The target is a DUF4399 domain-containing protein from Betaproteobacteria.

Target sequence: MNRTGKGIYGMLLAALCALPLGSYAAGGASIEILSPKEGEIWTAGAHVVKYQVHPSPNGNHLHVYVDQQDEPIISHQMSHCPCSEQLPDLGPGTHRVTIKEATASHSLTGVESSVSFTVK

Starting nanobody (VHH), numbered sequentially along the chain: QLQLVESGGGLVQAGGSLRLSCTASGSTFDMGWFRQGPGKEREFVASIFVRSGPTMYADSVKGRFTISRDNAKNTLYLQMNSLKSEDTAVYYCAAQTSPAFSEGSWHWGKGTRVTVSS

All structures and effects on binding described here are computed, not measured, and rest on a structure prediction model's assessment of the interface.

## Mutant 1: F101Y

The starting nanobody is the first baseline, the design against which a mutant is compared. Its Phe101 lies against target His63, Pro72, His106 and Leu108, and shares a backbone hydrogen bond with Leu108. F101Y adds a hydroxyl to the tip of the ring.

Predicted binding is weaker, and the nanobody can no longer be placed confidently. The hydroxyl may crowd the site, or become buried without a hydrogen-bonding partner.

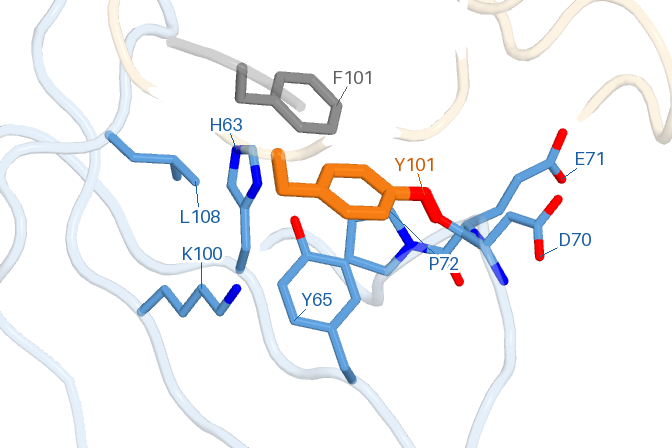
F101Y, with the old side chain in gray, the new one in orange, and target residues including His63, Tyr65, Pro72 and Leu108 in blue. Here and below, any dashes link polar atoms that lie close in one sampled model; the description keeps to bonds found in a majority of the models.

## Mutant 2: S47A

Binder Ser47 forms a hydrogen bond with target His106. S47A removes the hydroxyl while keeping the side chain small.

Computed binding goes down. The mutant's pose is uncertain, but a methyl group cannot make the serine's hydrogen bond, so that loss is a plausible cause.

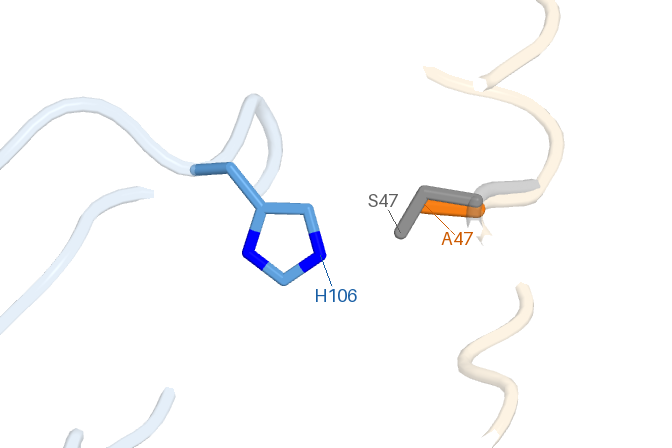
S47A beside target His106, with the mutant laid onto the baseline pose.

## Mutant 3: S47L and F101N

S47L puts a bulky hydrocarbon in place of the binder serine that bonds to target His106. F101N exchanges the ring resting on target His63, Pro72, His106 and Leu108 for a small amide.

The pair is expected to reduce affinity, and no reliable pose emerges. A polar contact has become greasy and a greasy one polar, and either mismatch could be responsible.

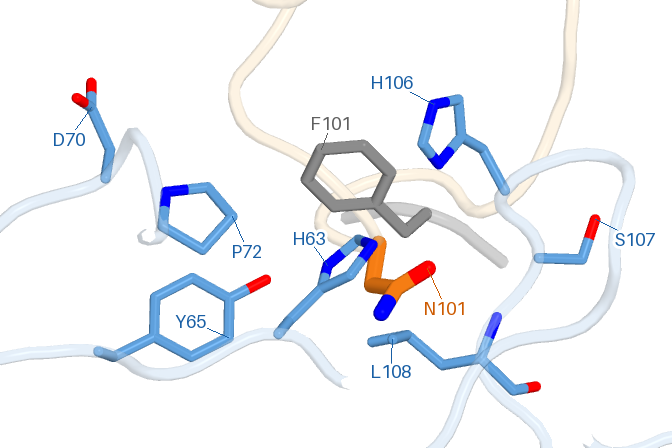
F101N laid onto the baseline pose, among target residues including His63, Pro72, His106 and Leu108.

## Mutant 4: S102T

Binder Ser102 only grazes target Ser107. S102T keeps its hydroxyl and adds a methyl group.

Predicted affinity is essentially unchanged, and the baseline keeps serine. Threonine makes the same glancing contact, so the extra methyl seems to find little to either grip or disturb.

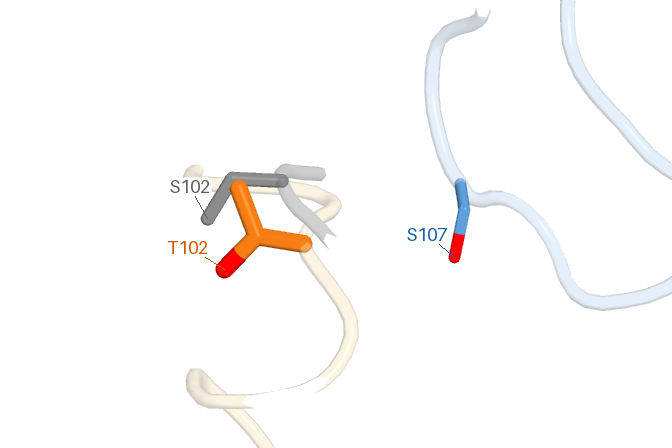
S102T next to target Ser107.

## Mutant 5: R51H and W106H

Binder Arg51 forms salt bridges with target Asp70 and Glu71, and also meets Glu71 through packing and a backbone hydrogen bond. Binder Trp106 hydrogen-bonds to the backbone of target Ser105. R51H and W106H turn both into histidine.

Predicted affinity decreases, leaving no trustworthy pose. Histidine is shorter than arginine and mostly neutral, which should suit an acidic loop less well, and it may not reach as far as tryptophan does. The two effects cannot be separated here.

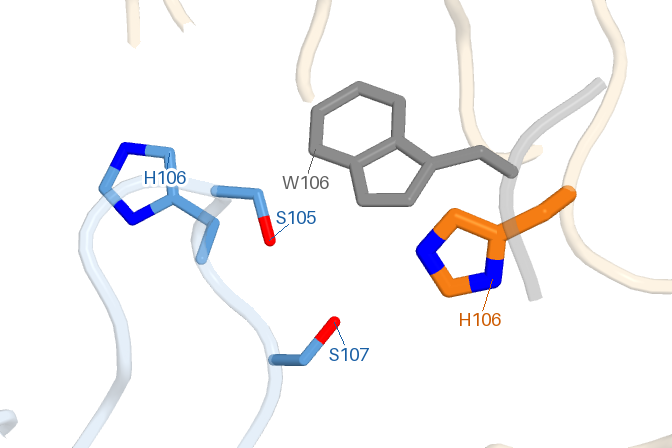
W106H laid onto the baseline pose, near target Ser105, His106 and Ser107.

## Mutant 6: P99I and E103S

Binder Pro99 rests against target Asp70, while binder Glu103 just brushes target Ser107. P99I replaces the proline ring with a branched side chain, and E103S removes both length and charge.

Computed binding goes down, and the arrangement of the complex is unclear. Proline restricts the backbone, so losing it might loosen the binder loop that carries Phe101, although E103S could also contribute.

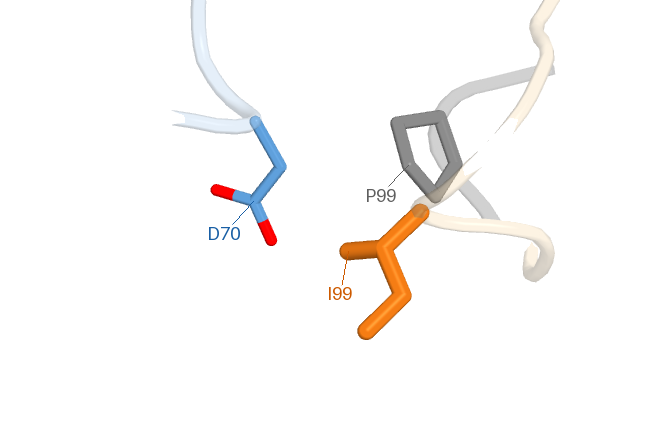
P99I beside target Asp70, with the mutant laid onto the baseline pose.

## Mutant 7: D30L and M56Y

Binder Asp30 makes only marginal contact with target His106, and binder Met56 lies across target His61, His76 and His106. D30L swaps a carboxylate for a hydrophobic group of similar shape, while M56Y swaps a flexible chain for an aromatic ring.

Predicted binding is much stronger, and this double mutant becomes the baseline. Leu30 now presses on target His106, while Tyr56 contacts target His76 and His106. Elsewhere, binder Phe49 gains contact with target Glu71, and binder Glu103 gains a backbone hydrogen bond to target Ser107. Target Glu71 loses its salt bridge to binder Arg51 and its backbone hydrogen bonds with binder Arg51 and Ser52. Better enclosure of target His106 may outweigh those losses, but this mutant alone cannot assign credit to either mutation.

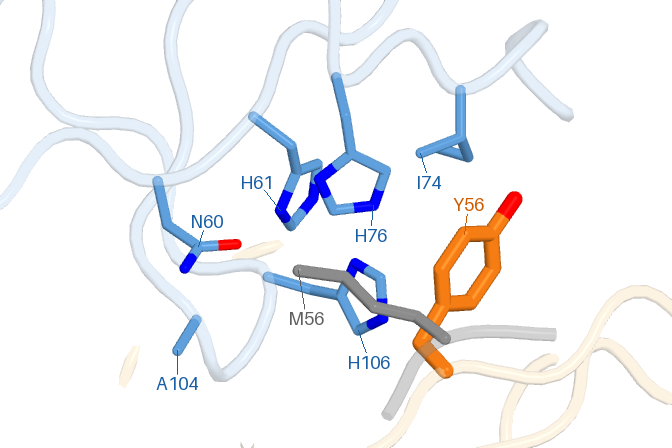
M56Y among target residues including Asn60, His61, His76 and His106.

## Mutant 8: F49N and S52H

Binder Phe49 covers target Glu71, Pro72 and Ile74, and binder Ser52 hydrogen-bonds to that same glutamate. F49N makes the first position small and polar, and S52H makes the second larger.

Predicted affinity decreases sharply, with no dependable pose to inspect. Asparagine is probably a poor cover for nonpolar proline and isoleucine, and histidine may not reproduce the serine's hydrogen bond. Either or both could matter.

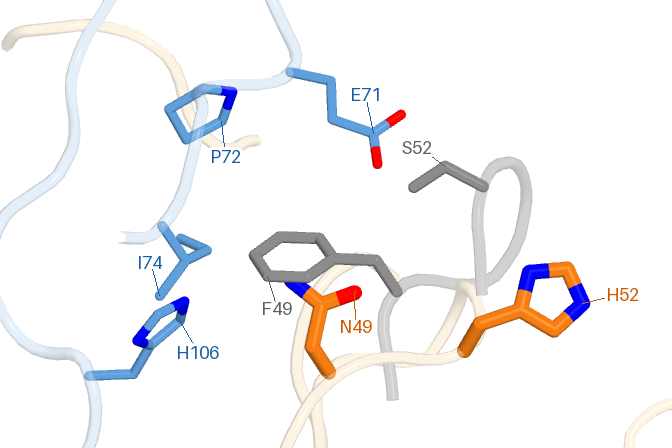
F49N and S52H with target Glu71, Pro72, Ile74 and His106.

## Mutant 9: P54S

Binder Pro54 has no persistent contact with the target. P54S replaces it with a small polar residue that allows more backbone freedom.

Computed binding goes up, so P54S joins D30L and M56Y in the baseline. Ser54 merely skims target Glu71, which is too little to explain the gain. Perhaps the binder loop carrying Arg51 and Ser52 settles more easily without the proline.

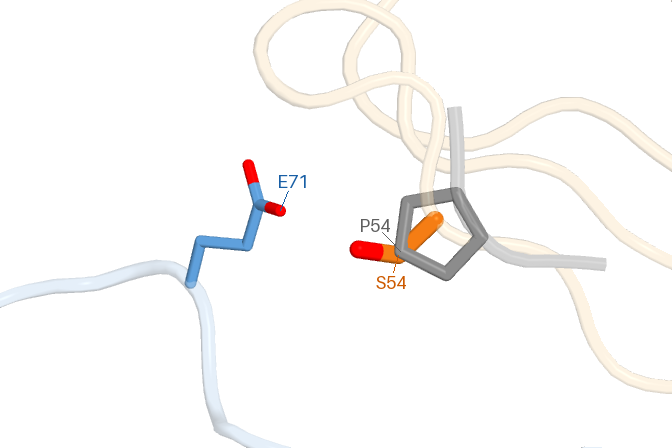
P54S near target Glu71.

## Mutant 10: W106N

Binder Trp106 still hydrogen-bonds to the backbone of target Ser105. W106N substitutes a much smaller side chain that can also donate a hydrogen bond.

This mutation is expected to reduce affinity greatly, and the nanobody's placement becomes uncertain. Having a donor is apparently not enough. The large, rigid indole probably holds its donor at the necessary distance and may also support the neighboring binder loop.

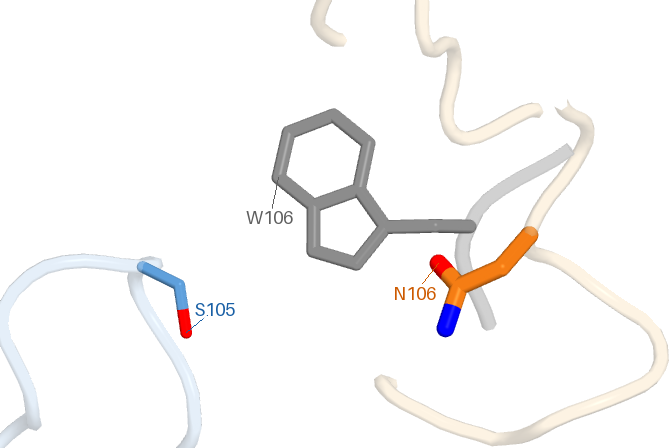
W106N laid onto the baseline pose, beside target Ser105.

## Mutant 11: S47G and R51K

In the baseline, binder Ser47 bonds to target His106 and binder Arg51 forms a salt bridge with target Asp70. S47G removes a side chain altogether, while R51K keeps the positive charge on a different group.

Predicted binding is far weaker. Gly47 makes no lasting contact, and Lys51 has a backbone hydrogen bond to target Glu71 instead of the salt bridge. Binder Leu30 and Phe44 come away from target His106 and Ala104, respectively. Binder Tyr56 gains contact with target Ile74 but loses a hydrogen bond it makes to target Asn60 in this baseline. Such scattered changes suggest a shifted interface, which either mutation could cause.

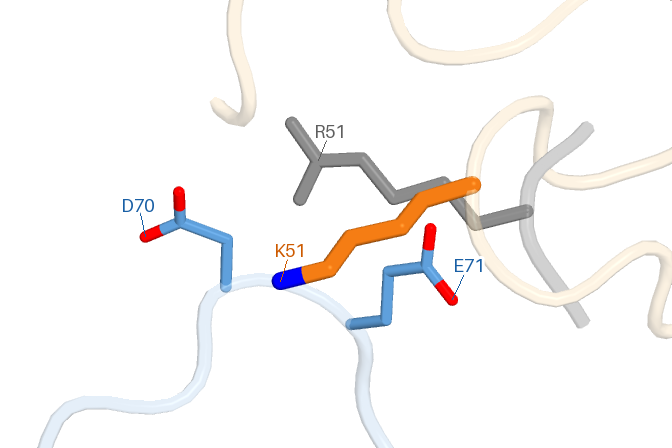
R51K with target Asp70 and Glu71.

## Mutant 12: E103D

Binder Glu103 now hydrogen-bonds to target Ser105 and Ser107, and also has a backbone hydrogen bond with Ser107. E103D keeps the charge but shortens the side chain by one methylene.

Computed binding goes down steeply. Asp103 has no stable hold on the target, although binder Phe44 picks up contact with target His106. Reach is the likely issue: hydrogen bonds tolerate only a narrow range of distances, so even a conservative substitution can break them.

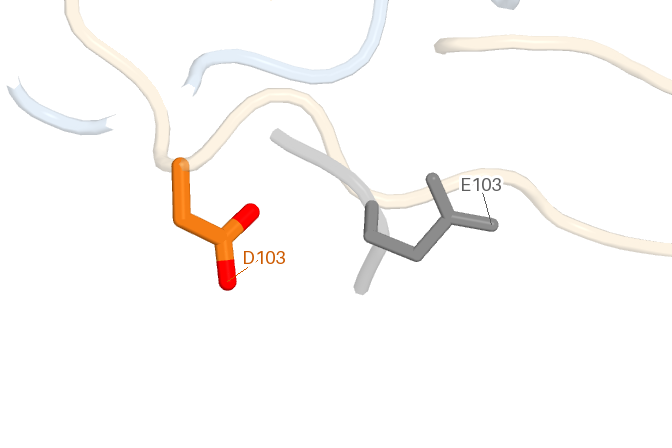
E103D with the baseline binder laid onto the mutant's pose, where no target residue is close enough to be drawn.

## Mutant 13: S52F

Binder Ser52 makes a hydrogen bond to target Glu71. S52F replaces it with a large aromatic residue.

Predicted affinity decreases. Phe52 leans on target Glu71 and makes a backbone hydrogen bond with it, so contact is preserved. A charged carboxylate, however, is probably better served by a small hydroxyl than by a bulky ring.

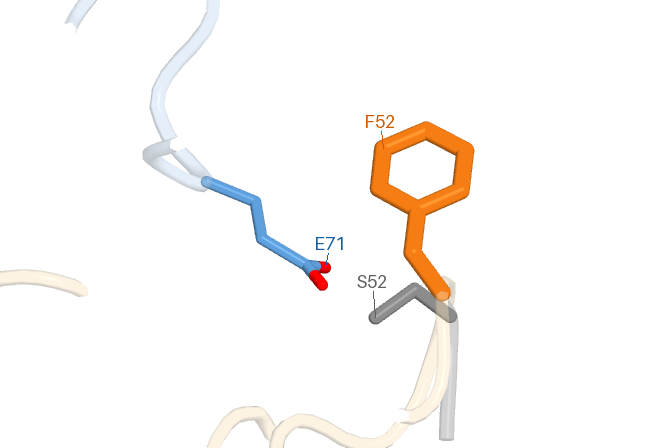
S52F against target Glu71.

## Mutant 14: F29S

The ring of binder Phe29 lies against target Asp70 and Glu71. F29S offers these acidic residues a small polar neighbor instead.

Predicted binding is much weaker, and no convincing pose is found. Even charged residues have carbon and backbone surfaces to pack against. The ring likely provides a broad support for this target loop that serine is too small to supply.

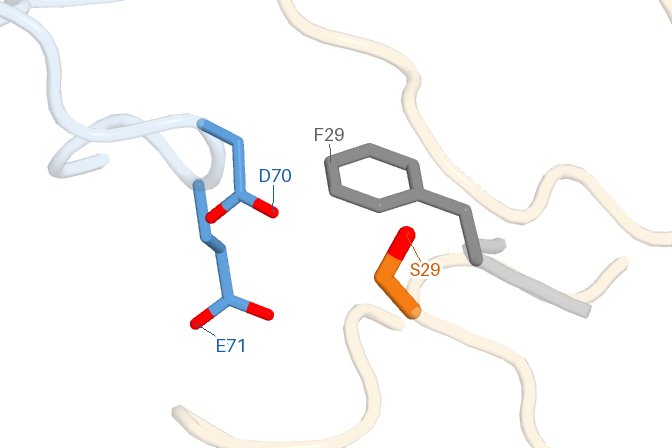
F29S beside target Asp70 and Glu71.

## Mutant 15: S47D

S47D replaces the hydroxyl of binder Ser47, a hydrogen-bonding partner of target His106, with a negatively charged carboxylate.

The mutation is expected to reduce affinity. Asp47 still bonds to target His106, but binder Phe44 loses contact with target Ser105, while binder Tyr56 gains contact with target Ile74. The added size or charge may disturb nearby packing. Taken with S47A, this suggests that the position needs a partner for the histidine that is also small and neutral.

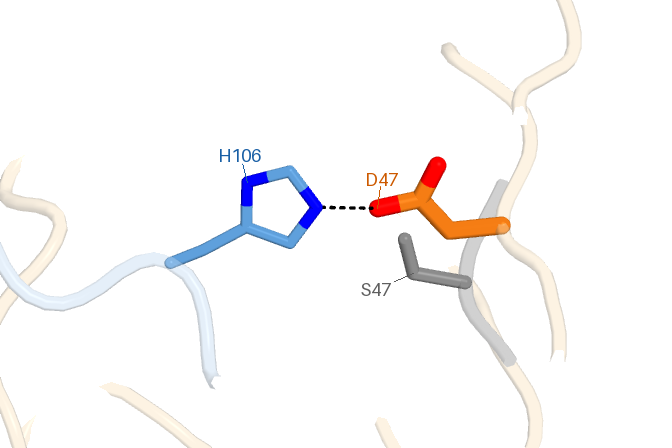
S47D next to target His106.

## Mutant 16: F101G

Binder Phe101 now nestles among target His63, Tyr65, Pro72, His106 and Leu108, retaining its backbone hydrogen bond with Leu108. F101G deletes the side chain.

Computed binding goes down by a wide margin. Gly101 has no consistent contact with the target, even through its backbone. Binder Phe44 gains contact with target His106, and binder Arg51 and Ser52 regain backbone hydrogen bonds to target Glu71, without making up the loss. The ring probably both fills a hollow and steadies its own backbone, and the tyrosine result suggests that the fit is exacting.

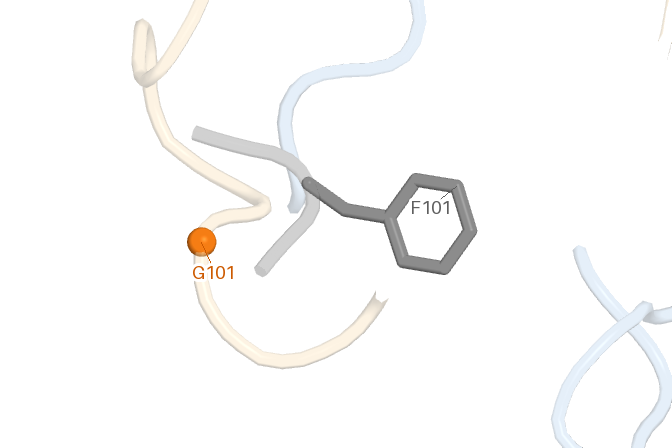
F101G with the baseline binder laid onto the mutant's pose and no target residue near enough to be drawn.

## Mutant 17: L30V

Binder Leu30 sits against target His106. L30V keeps the position hydrophobic, but with a shorter side chain that branches closer to the backbone.

Predicted binding is weaker. Val30 does not maintain contact with the target, which suggests that the side chain needs leucine's length to reach the histidine.

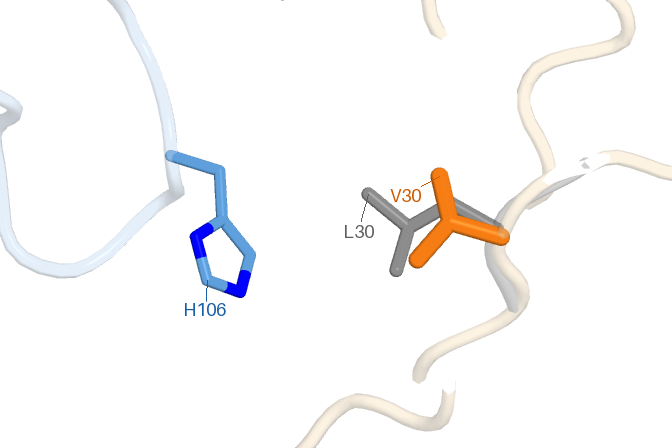
L30V near target His106.

## Mutant 18: L30T

L30T replaces the same binder leucine, which contacts target His106, with a residue shaped like valine but bearing a hydroxyl.

Predicted affinity decreases substantially. Thr30 fails to engage the target, binder Phe44 leaves target Ala104 and Ser105, and binder Tyr56 loses its hydrogen bond to target Asn60. Binder Trp106 does gain contact with target His106. Being both short and polar seems to unsettle the interface more than being short alone.

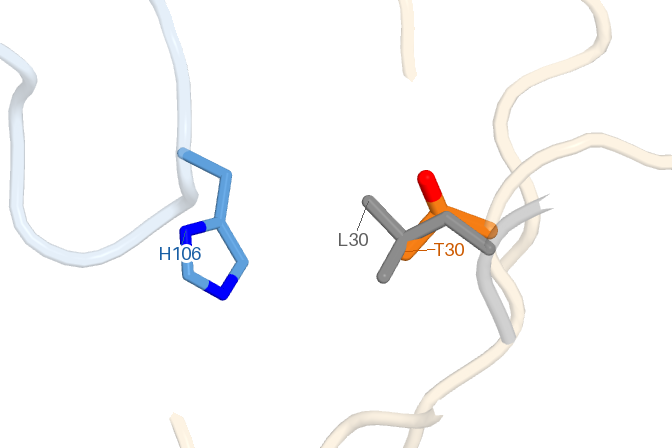
L30T near target His106.

## Mutant 19: Y56M

Binder Tyr56 hydrogen-bonds to target Asn60 and lies against target His61, His76 and His106. Y56M restores the starting methionine while keeping Leu30 and Ser54.

Predicted affinity increases, and this mutant becomes the baseline. Met56 touches the same histidines without the hydrogen bond, and its flexible chain may fit among them more comfortably than a rigid ring. This points to D30L as the likely source of the gain in mutant 7, although the present comparison is made with P54S in place.

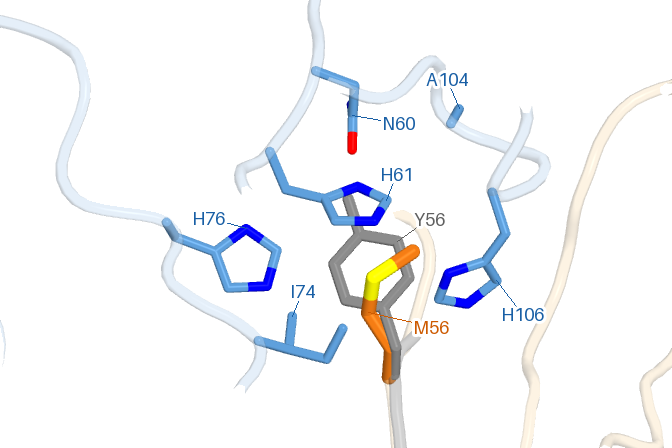
Y56M among target residues including Asn60, His61, His76 and His106.

## The resulting design

The best design of the series carries D30L and P54S, and its predicted binding is far stronger than that of the starting nanobody. Its interface is modelled with confidence.

Final sequence: QLQLVESGGGLVQAGGSLRLSCTASGSTFLMGWFRQGPGKEREFVASIFVRSGSTMYADSVKGRFTISRDNAKNTLYLQMNSLKSEDTAVYYCAAQTSPAFSEGSWHWGKGTRVTVSS

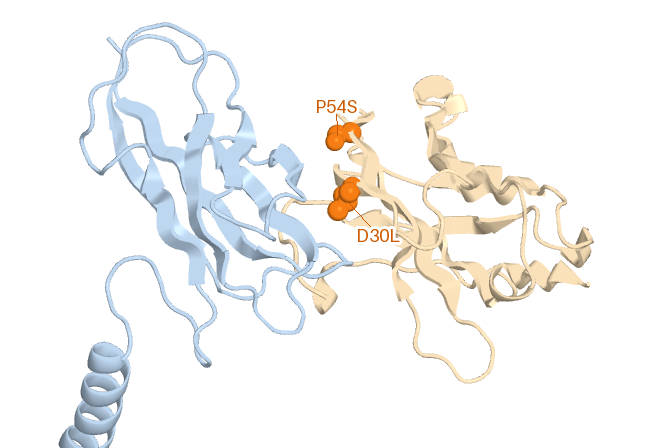
The whole final complex, with the target in pale blue, the binder in pale orange, and the side chains changed by D30L and P54S as orange spheres.

The predictions favor a binder that closely surrounds the target loop from Ala104 to Leu108, especially His106. On the binder, that means a hydrophobic side chain with leucine's reach at position 30, a small neutral hydroxyl at 47, flexible methionine over tyrosine at 56, and an unsubstituted phenyl ring at 101. Glutamate at binder position 103 and tryptophan at 106 supply hydrogen bonds to the loop's serines. Binder Phe34 and Phe44 also line this loop, but their roles are not tested by mutation.

Along the target stretch from Asp70 to Ile74, the predictions favor packing from binder Phe29, Phe49 and Pro99, a salt bridge from Arg51 and a hydrogen bond from Ser52, with serine preferred to proline at nearby position 54. The cases for Phe49, Arg51 and Pro99 are less certain, because each is changed only alongside another residue.

The predictions argue against shrinking the binder's aromatic residues at 29, 101 and 106, shortening the side chains at 30 and 103, removing the hydroxyl or adding charge at 47, adding bulk at 52, and adding a hydroxyl at 101. At this modelled interface, keeping a residue's chemical class is often not enough, because its length and shape must also fit.